The target was human ubiquitin carboxyl-terminal hydrolase 19 (USP19).

Target sequence: LAFVKNDSYEKGPDSVVVHVYVKEICRDTSRVLFREQDFTLIFQTRDGNFLRLHPGCGPHTTFRWQVKLRNLIEPEQCTFCFTASRIDICLRKRQSQRWGGLE

Starting antibody Fv, numbered sequentially along each chain: VH: QVQLVQSGAEVKKPGSSVKVSCKASGYIFENYAISWVRQAPGQGLEWMGRIIPIFGTANYAQKFQGRVTITADKSTSTAYMELSSLRSEDTAVYYCARTYEYDSSEYYFDYWGQGTTVTVSS VL: QSVLTQPPSASGTPGQRVTISCSGSSSNIGSNYVNWYQQLPGTAPKLLIYNNNERPQGVPDRFSGSKSGTSASLAISGLQSEDEADYYCAAWDDSLSGYVFGGGIKLTVL

Computed backbone of the complex, before any changes:
Amino acid sequence: LAFVKNDSYEKGPDSVVVHVYVKEICRDTSRVLFREQDFTLIFQTRDGNFLRLHPGCGPHTTFRWQVKLRNLIEPEQCTFCFTASRIDICLRKRQSQRWGGLE
Amino acid sequence: QVQLVQSGAEVKKPGSSVKVSCKASGYIFENYAISWVRQAPGQGLEWMGRIIPIFGTANYAQKFQGRVTITADKSTSTAYMELSSLRSEDTAVYYCARTYEYDSSEYYFDYWGQGTTVTVSS
Amino acid sequence: QSVLTQPPSASGTPGQRVTISCSGSSSNIGSNYVNWYQQLPGTAPKLLIYNNNERPQGVPDRFSGSKSGTSASLAISGLQSEDEADYYCAAWDDSLSGYVFGGGIKLTVL
Repeated sequence: LAFVKNDSYEKGPDSVVVHVYVKEICRDTSRVLFREQDFTLIFQTRDGNFLRLHPGCGPHTTFRWQVKLRNLIEPEQCTFCFTASRIDICLRKRQSQRWGGLE
Repeated sequence: QVQLVQSGAEVKKPGSSVKVSCKASGYIFENYAISWVRQAPGQGLEWMGRIIPIFGTANYAQKFQGRVTITADKSTSTAYMELSSLRSEDTAVYYCARTYEYDSSEYYFDYWGQGTTVTVSS
Repeated sequence: QSVLTQPPSASGTPGQRVTISCSGSSSNIGSNYVNWYQQLPGTAPKLLIYNNNERPQGVPDRFSGSKSGTSASLAISGLQSEDEADYYCAAWDDSLSGYVFGGGIKLTVL
């Protein structure tokens, strides 16, 4: 499992947004898996700063980061986006309630 | 709503090939693997292989290596399984299944297609 | 011969509890999660239990799974007539580098 710099915030009553700060994500080999109470980011990256923090790893290493969530989501309504500087994950809450934290 | 809709039944002669399609909807197609599982009449389930569409890479069960080709078309959200050099014992129902694959240890099929009957006879 | 061994059949009466077994080895059940699939007559299989003991949305809590060593069990409490089906255990096998199923067990509700 990878350690990744991240933050999150609640966006209204229905969503949680998660930002994962890894650059140069390989779009063709990276994905996010959603289940009812977790998500897993699976990725490869060419980010030299990230790779230096993981000795023995390189651009073809597959990294995994799983988060067990505080509350339930709707997996098929969750989305993700790779940008130049980070990965944005939008979780759709199953219940319109405040979580008070991601995990 | 996750849905996997397979192509229709096929009747084939020994020595020929069959290609079955599996059109996915209701989720982000490239994020999940698609496995192919078959079931001969009166028999159990047999995993044939899988593809991860975003990677474009396929794994095959040892038994089918060299005879099966699994592909995916991301633009149409469709996976394909082609089985060549057909024999009568390849008569079976062929299922596609959406596969949750964290790694090899955490691996299961959460949505299944309706099945495609392939009959191999002379 | 299935890599995972299941008895060929089991039976029970409505309201009772039934336990369905599955036996494997260190290369499959011993190292990897066990999943269970239900196949009603004439239909595609359906995921019933994943990761040893987890239920997907829509599967009632009277279905439960467990694993000990290289063996796994599916328990069905409050047995109902619609539970009459074939049940398959399954897991990844490290030695075969592939996913393996049990031979299936036909559950009859009397």

Nothing here was measured in a binding experiment; all structures and outcomes came from computational prediction.

The first variant was heavy N31H, in CDR-H1. The asparagine lay against target F80 and hydrogen bonded through its backbone to target R31. The model said the change weakened the interface, so the starting design remained the baseline. The complex could not be placed reliably, which left no new contacts to interpret. The larger ring may have fitted poorly in the space the asparagine used, but that is a guess.

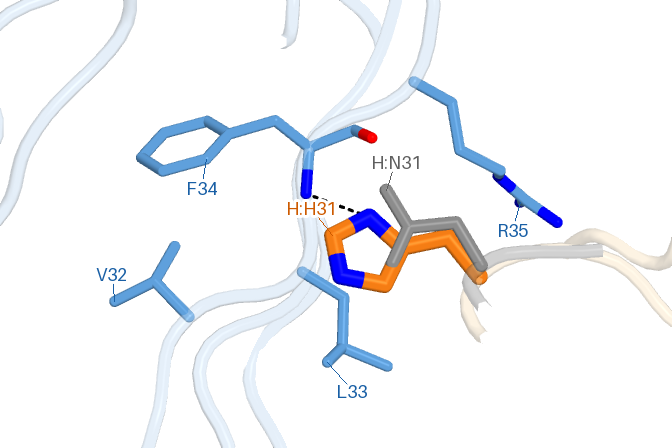
Heavy N31H with the old binder laid onto the new pose, showing the old side chain in gray, the new one in orange and target V32, L33, F34 and R35 in blue. These views use one predicted model apiece and draw its polar contacts as dashes; a bond that most other predictions lack is treated as absent in the text.

Light Q57H replaced a CDR-L2 glutamine that hydrogen bonded to target R94 and, through its backbone, to target E36. Compared with the baseline, its predicted binding was slightly worse. The histidine rested on E36 but kept neither hydrogen bond, which may explain the small loss. Heavy-chain contacts shifted too: for example, heavy Y100 gained a hydrogen bond to target T40, while heavy I54 and E101 let go of target R31.

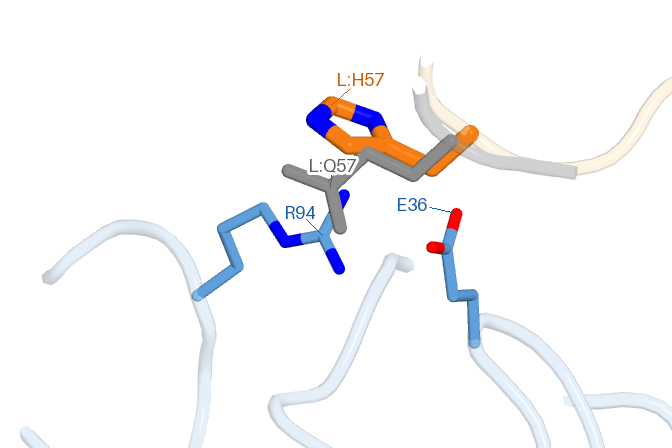
Light Q57H beside target E36 and R94.

Heavy G26E put an acidic side chain on a CDR-H1 glycine that only grazed target E76. With this change, the antibody was expected to bind about as well as the baseline, and it was not carried forward. The glutamate made just as little contact with E76, so it probably had little to add. Elsewhere, target R31 gained packing from heavy N31 and lost its contacts with heavy I54 and E101.

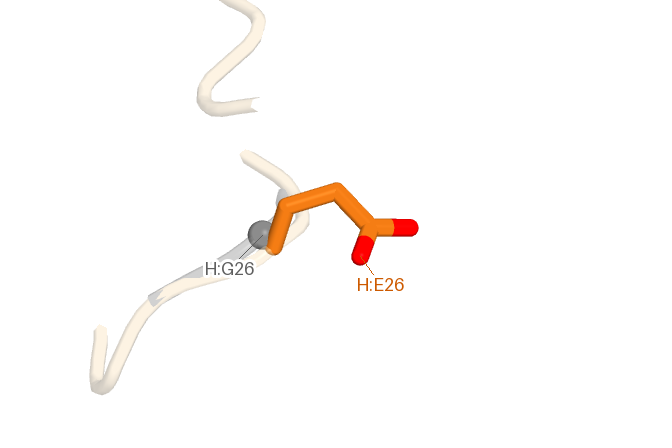
Heavy G26E, with no target residue near enough to be drawn.

Light Q57R went back to the glutamine that hydrogen bonded to target E36 and R94. According to the model, it strengthened the interface, and this variant became the baseline. The arginine packed against E36 and R94 and formed a salt bridge with target E74. Its positive charge also sat close to that of R94, but the acidic neighbours apparently outweighed the repulsion. Histidine, shorter and mostly uncharged, had made no such bridge.

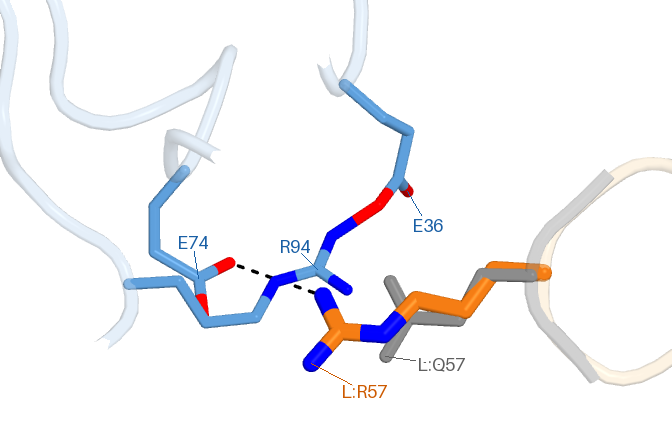
Light Q57R with target E36, E74 and R94.

Next came a pair, heavy Y102Q/light N51F. The CDR-H3 tyrosine lay against target T40, R64 and Q66, with a hydrogen bond from its backbone to R64, while the CDR-L2 asparagine hardly reached target R35. Set against the baseline, the pair was judged worse in predicted binding, and both changes were dropped.

Heavy Q102 contacted target L33, T40, I42 and R64, hydrogen bonding to T40 and R64, and heavy D103 gained a salt bridge to R64. Light F51 packed against target R35. However, heavy E106 lost its salt bridge to R35, and heavy N31 and I52 lost their packing on target F80 and R31, respectively. Either removing the tyrosine ring or crowding R35 with a hydrophobic group could have been responsible.

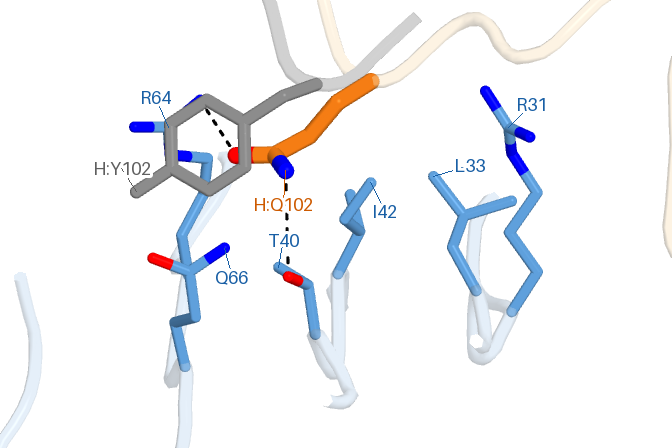
Heavy Y102Q among target R31, L33, T40, I42, R64 and Q66.

Heavy D103R/light R57D reversed two charges. The CDR-H3 aspartate only brushed target R64, whereas the light-chain arginine bridged to target E74 and lay against E36 and R94. Carrying both changes, the antibody was predicted to bind far worse than the baseline. No trustworthy structure emerged. Charge repulsion was a plausible cause, since the old pose would have put an arginine near target R64 and an aspartate near target E36 and E74, but the two effects could not be separated.

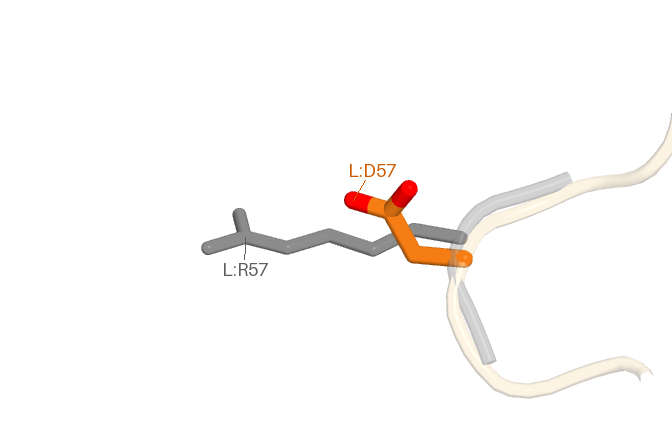
Light R57D with the old binder laid onto the new pose and no target residue close enough to show.

In heavy F55W/light N51D, the outgoing CDR-H2 phenylalanine lay along target D28, T29, S30 and R31, and the asparagine was the one at the fringe of target R35. The model indicated a slightly stronger interface, and both changes entered the baseline. The tryptophan packed against T29 and hydrogen bonded to its backbone, which a phenylalanine side chain has no NH to do. The aspartate formed a salt bridge with R35. Either interaction could have supplied the modest gain.

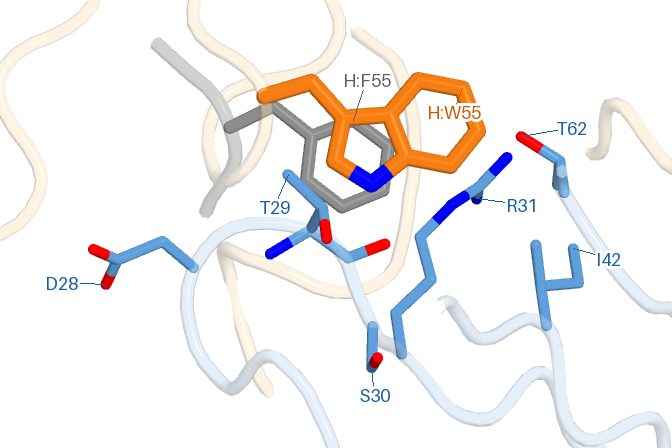
Heavy F55W with target D28, T29, S30, R31, I42 and T62.

Heavy E101Q removed the charge from a CDR-H3 residue whose backbone hydrogen bonded to target R31. In the comparison with the baseline, its computed binding came out worse. The glutamine only skimmed target R31, L33 and I42, the hydrogen bond was gone, and heavy I52 no longer packed against R31. Although the lost bond involved the backbone, the negative side chain may have helped hold that arginine in position.

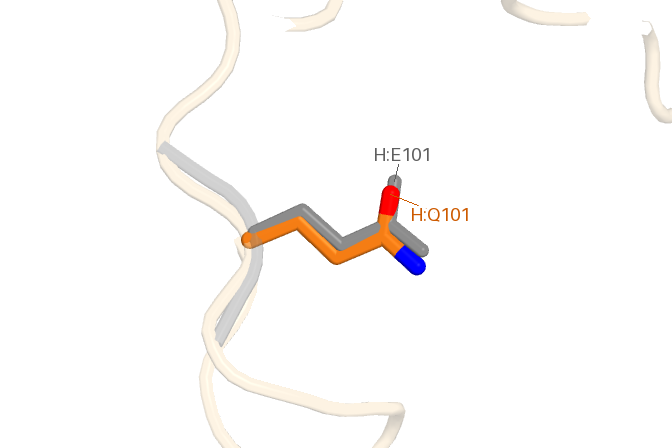
Heavy E101Q, with no target residue within drawing range.

Heavy I28Y changed a CDR-H1 isoleucine that rested on target F80. With tyrosine there, the antibody was predicted to bind better, and this became the new baseline. The tyrosine lay along target Q77, C78 and T79, and its neighbours rearranged. Heavy N31 traded its hydrogen bond to target R31 for one to the backbone of C78, heavy I54 picked up target F80, and heavy W55 moved its hydrogen bond from the backbone of target T29 to that of S30. The broad ring probably covered this stretch more fully, though the rearrangement may also have contributed.

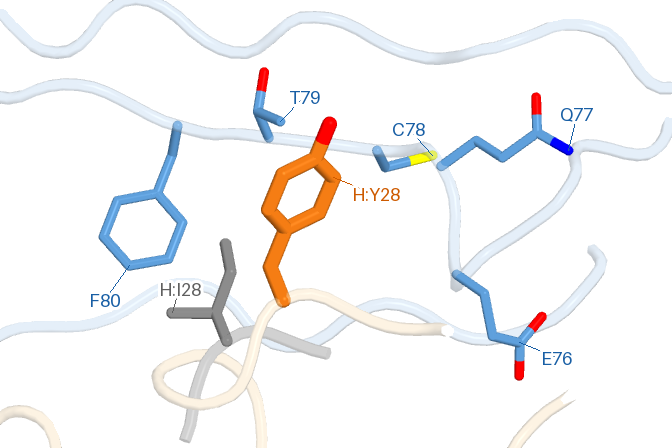
Heavy I28Y alongside target E76, Q77, C78, T79 and F80.

Heavy Y100V swapped a small branched side chain for the CDR-H3 tyrosine that sat against target L33 and R35. The model said this greatly weakened the interface. It gave no dependable binding arrangement, so the valine's contacts were unknown. A tyrosine ring can cover both a leucine and the long stem of an arginine, and valine was probably too short to do that job.

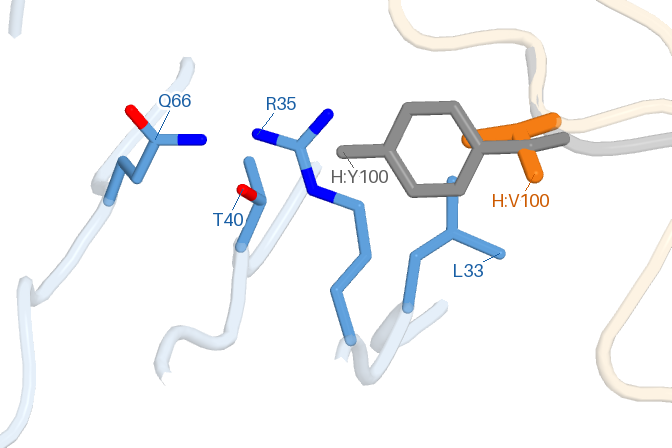
Heavy Y100V with target L33, R35, T40 and Q66.

Heavy I52L moved the branch point of a CDR-H2 side chain that packed against target R31. Weighed against the baseline, the variant was judged worse in modelled binding. Leucine still touched R31, and the differences appeared in CDR-H1. Heavy N31 gained hydrogen bonds to target R31 and V32, and heavy Y32 met target L33, but heavy Y27 lost target E76 and heavy Y28 lost target Q77 and C78. The altered shape may have shifted how the neighbouring loop was seated.

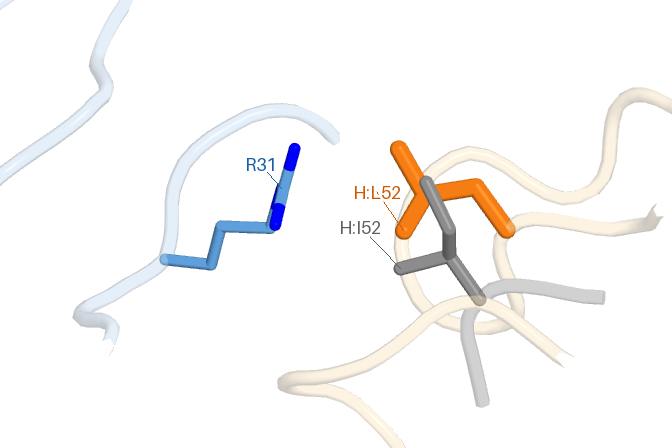
Heavy I52L next to target R31.

Light D51W replaced the aspartate that formed a salt bridge with target R35. Carrying it, the antibody was expected to bind far worse than the baseline, and the model could not settle on a reliable complex. The likely problem was lost charge pairing, added bulk or both. That fitted the earlier variant with phenylalanine here, although that one had a second change.

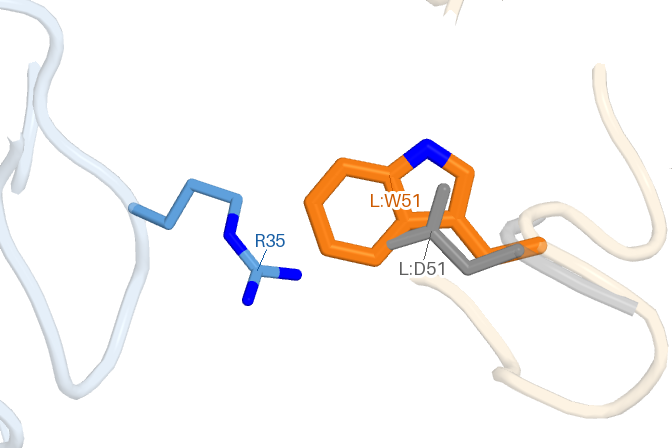
Light D51W next to target R35.

Heavy Y100W tried a larger aromatic in place of the tyrosine on target L33 and R35. In the model, the interface became much weaker. The tryptophan touched target L33, F34 and R35, and there were gains elsewhere, including a salt bridge from light R57 to target E36. Meanwhile, heavy Y28 lost target Q77 and C78, and heavy N31 lost F34. These contacts did not readily explain so large a drop. Together with the valine result, it suggested a site closely fitted to tyrosine.

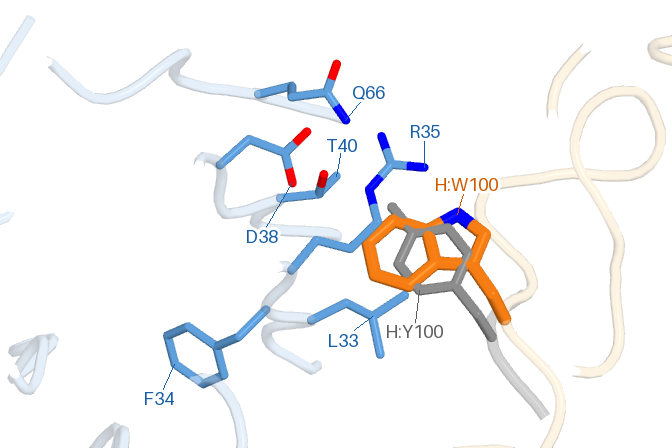
Heavy Y100W among target L33, F34, R35, D38, T40 and Q66.

Heavy G26I returned to the glycine at the edge of target E76. Assessed against the baseline, its predicted binding was worse. The isoleucine itself scarcely met E76, but its neighbours slid along the target: heavy Y27 moved from E76 to T79, and heavy Y28 left Q77 and C78 to pack and hydrogen bond at F80. Glutamate had been tolerated here in an earlier baseline, so the trouble may have been isoleucine's branching close to the backbone rather than a strict need for glycine.

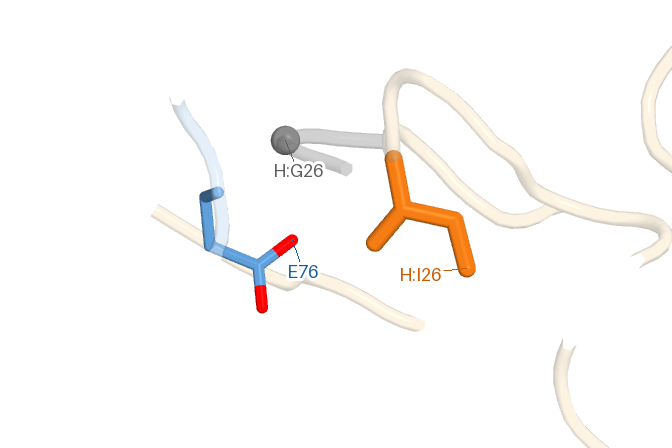
Heavy G26I near target E76, with the old binder laid onto the new pose.

The best design overall carried heavy I28Y/F55W and light N51D/Q57R. It was predicted to bind far better than the starting design, and its interface was modelled with confidence.

Final sequence: VH: QVQLVQSGAEVKKPGSSVKVSCKASGYYFENYAISWVRQAPGQGLEWMGRIIPIWGTANYAQKFQGRVTITADKSTSTAYMELSSLRSEDTAVYYCARTYEYDSSEYYFDYWGQGTTVTVSS VL: QSVLTQPPSASGTPGQRVTISCSGSSSNIGSNYVNWYQQLPGTAPKLLIYDNNERPRGVPDRFSGSKSGTSASLAISGLQSEDEADYYCAAWDDSLSGYVFGGGIKLTVL

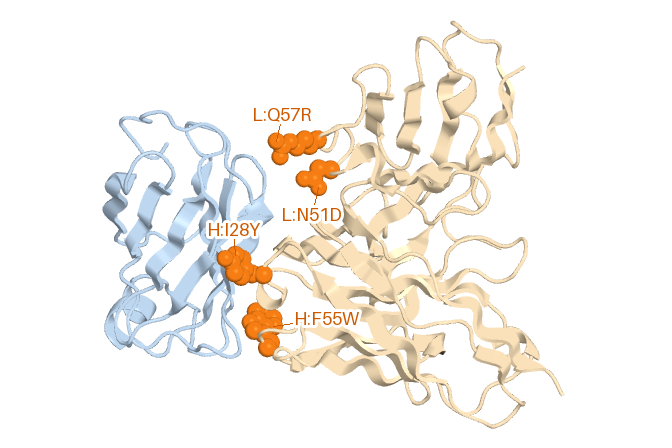
The whole final complex, with the target in pale blue, the antibody in pale orange and the side chains that differ from the start as orange spheres.

Taken together, the predictions favored matched charges on this face of USP19. Target R35 was met by the acids at light D51 and heavy E106, plus a hydrogen bond from heavy Y108. Target E74 and E76 paired with arginines at light 57 and heavy 98, respectively. Around target R31, the model preferred glutamate to glutamine at heavy 101 and isoleucine to leucine at heavy 52.

The predictions also favored aromatics of a particular size: tyrosine at heavy 100 over target L33 and R35, and tyrosine at heavy 28 along target Q77 to T79. The best design also had heavy Y102 on target T40 and R64 and heavy W55 along target D28 to R31, although those positions were only changed in pairs.

The changes to avoid, by these predictions, were shrinking or enlarging heavy Y100, a bulky aromatic at light 51, reversing the charges at heavy 103 and light 57 together, histidine at heavy 31 and isoleucine at heavy 26. Several lower-ranked variants gained contacts while pulling heavy Y28 off target Q77 and C78, so keeping that loop seated appeared to matter more than adding contacts elsewhere.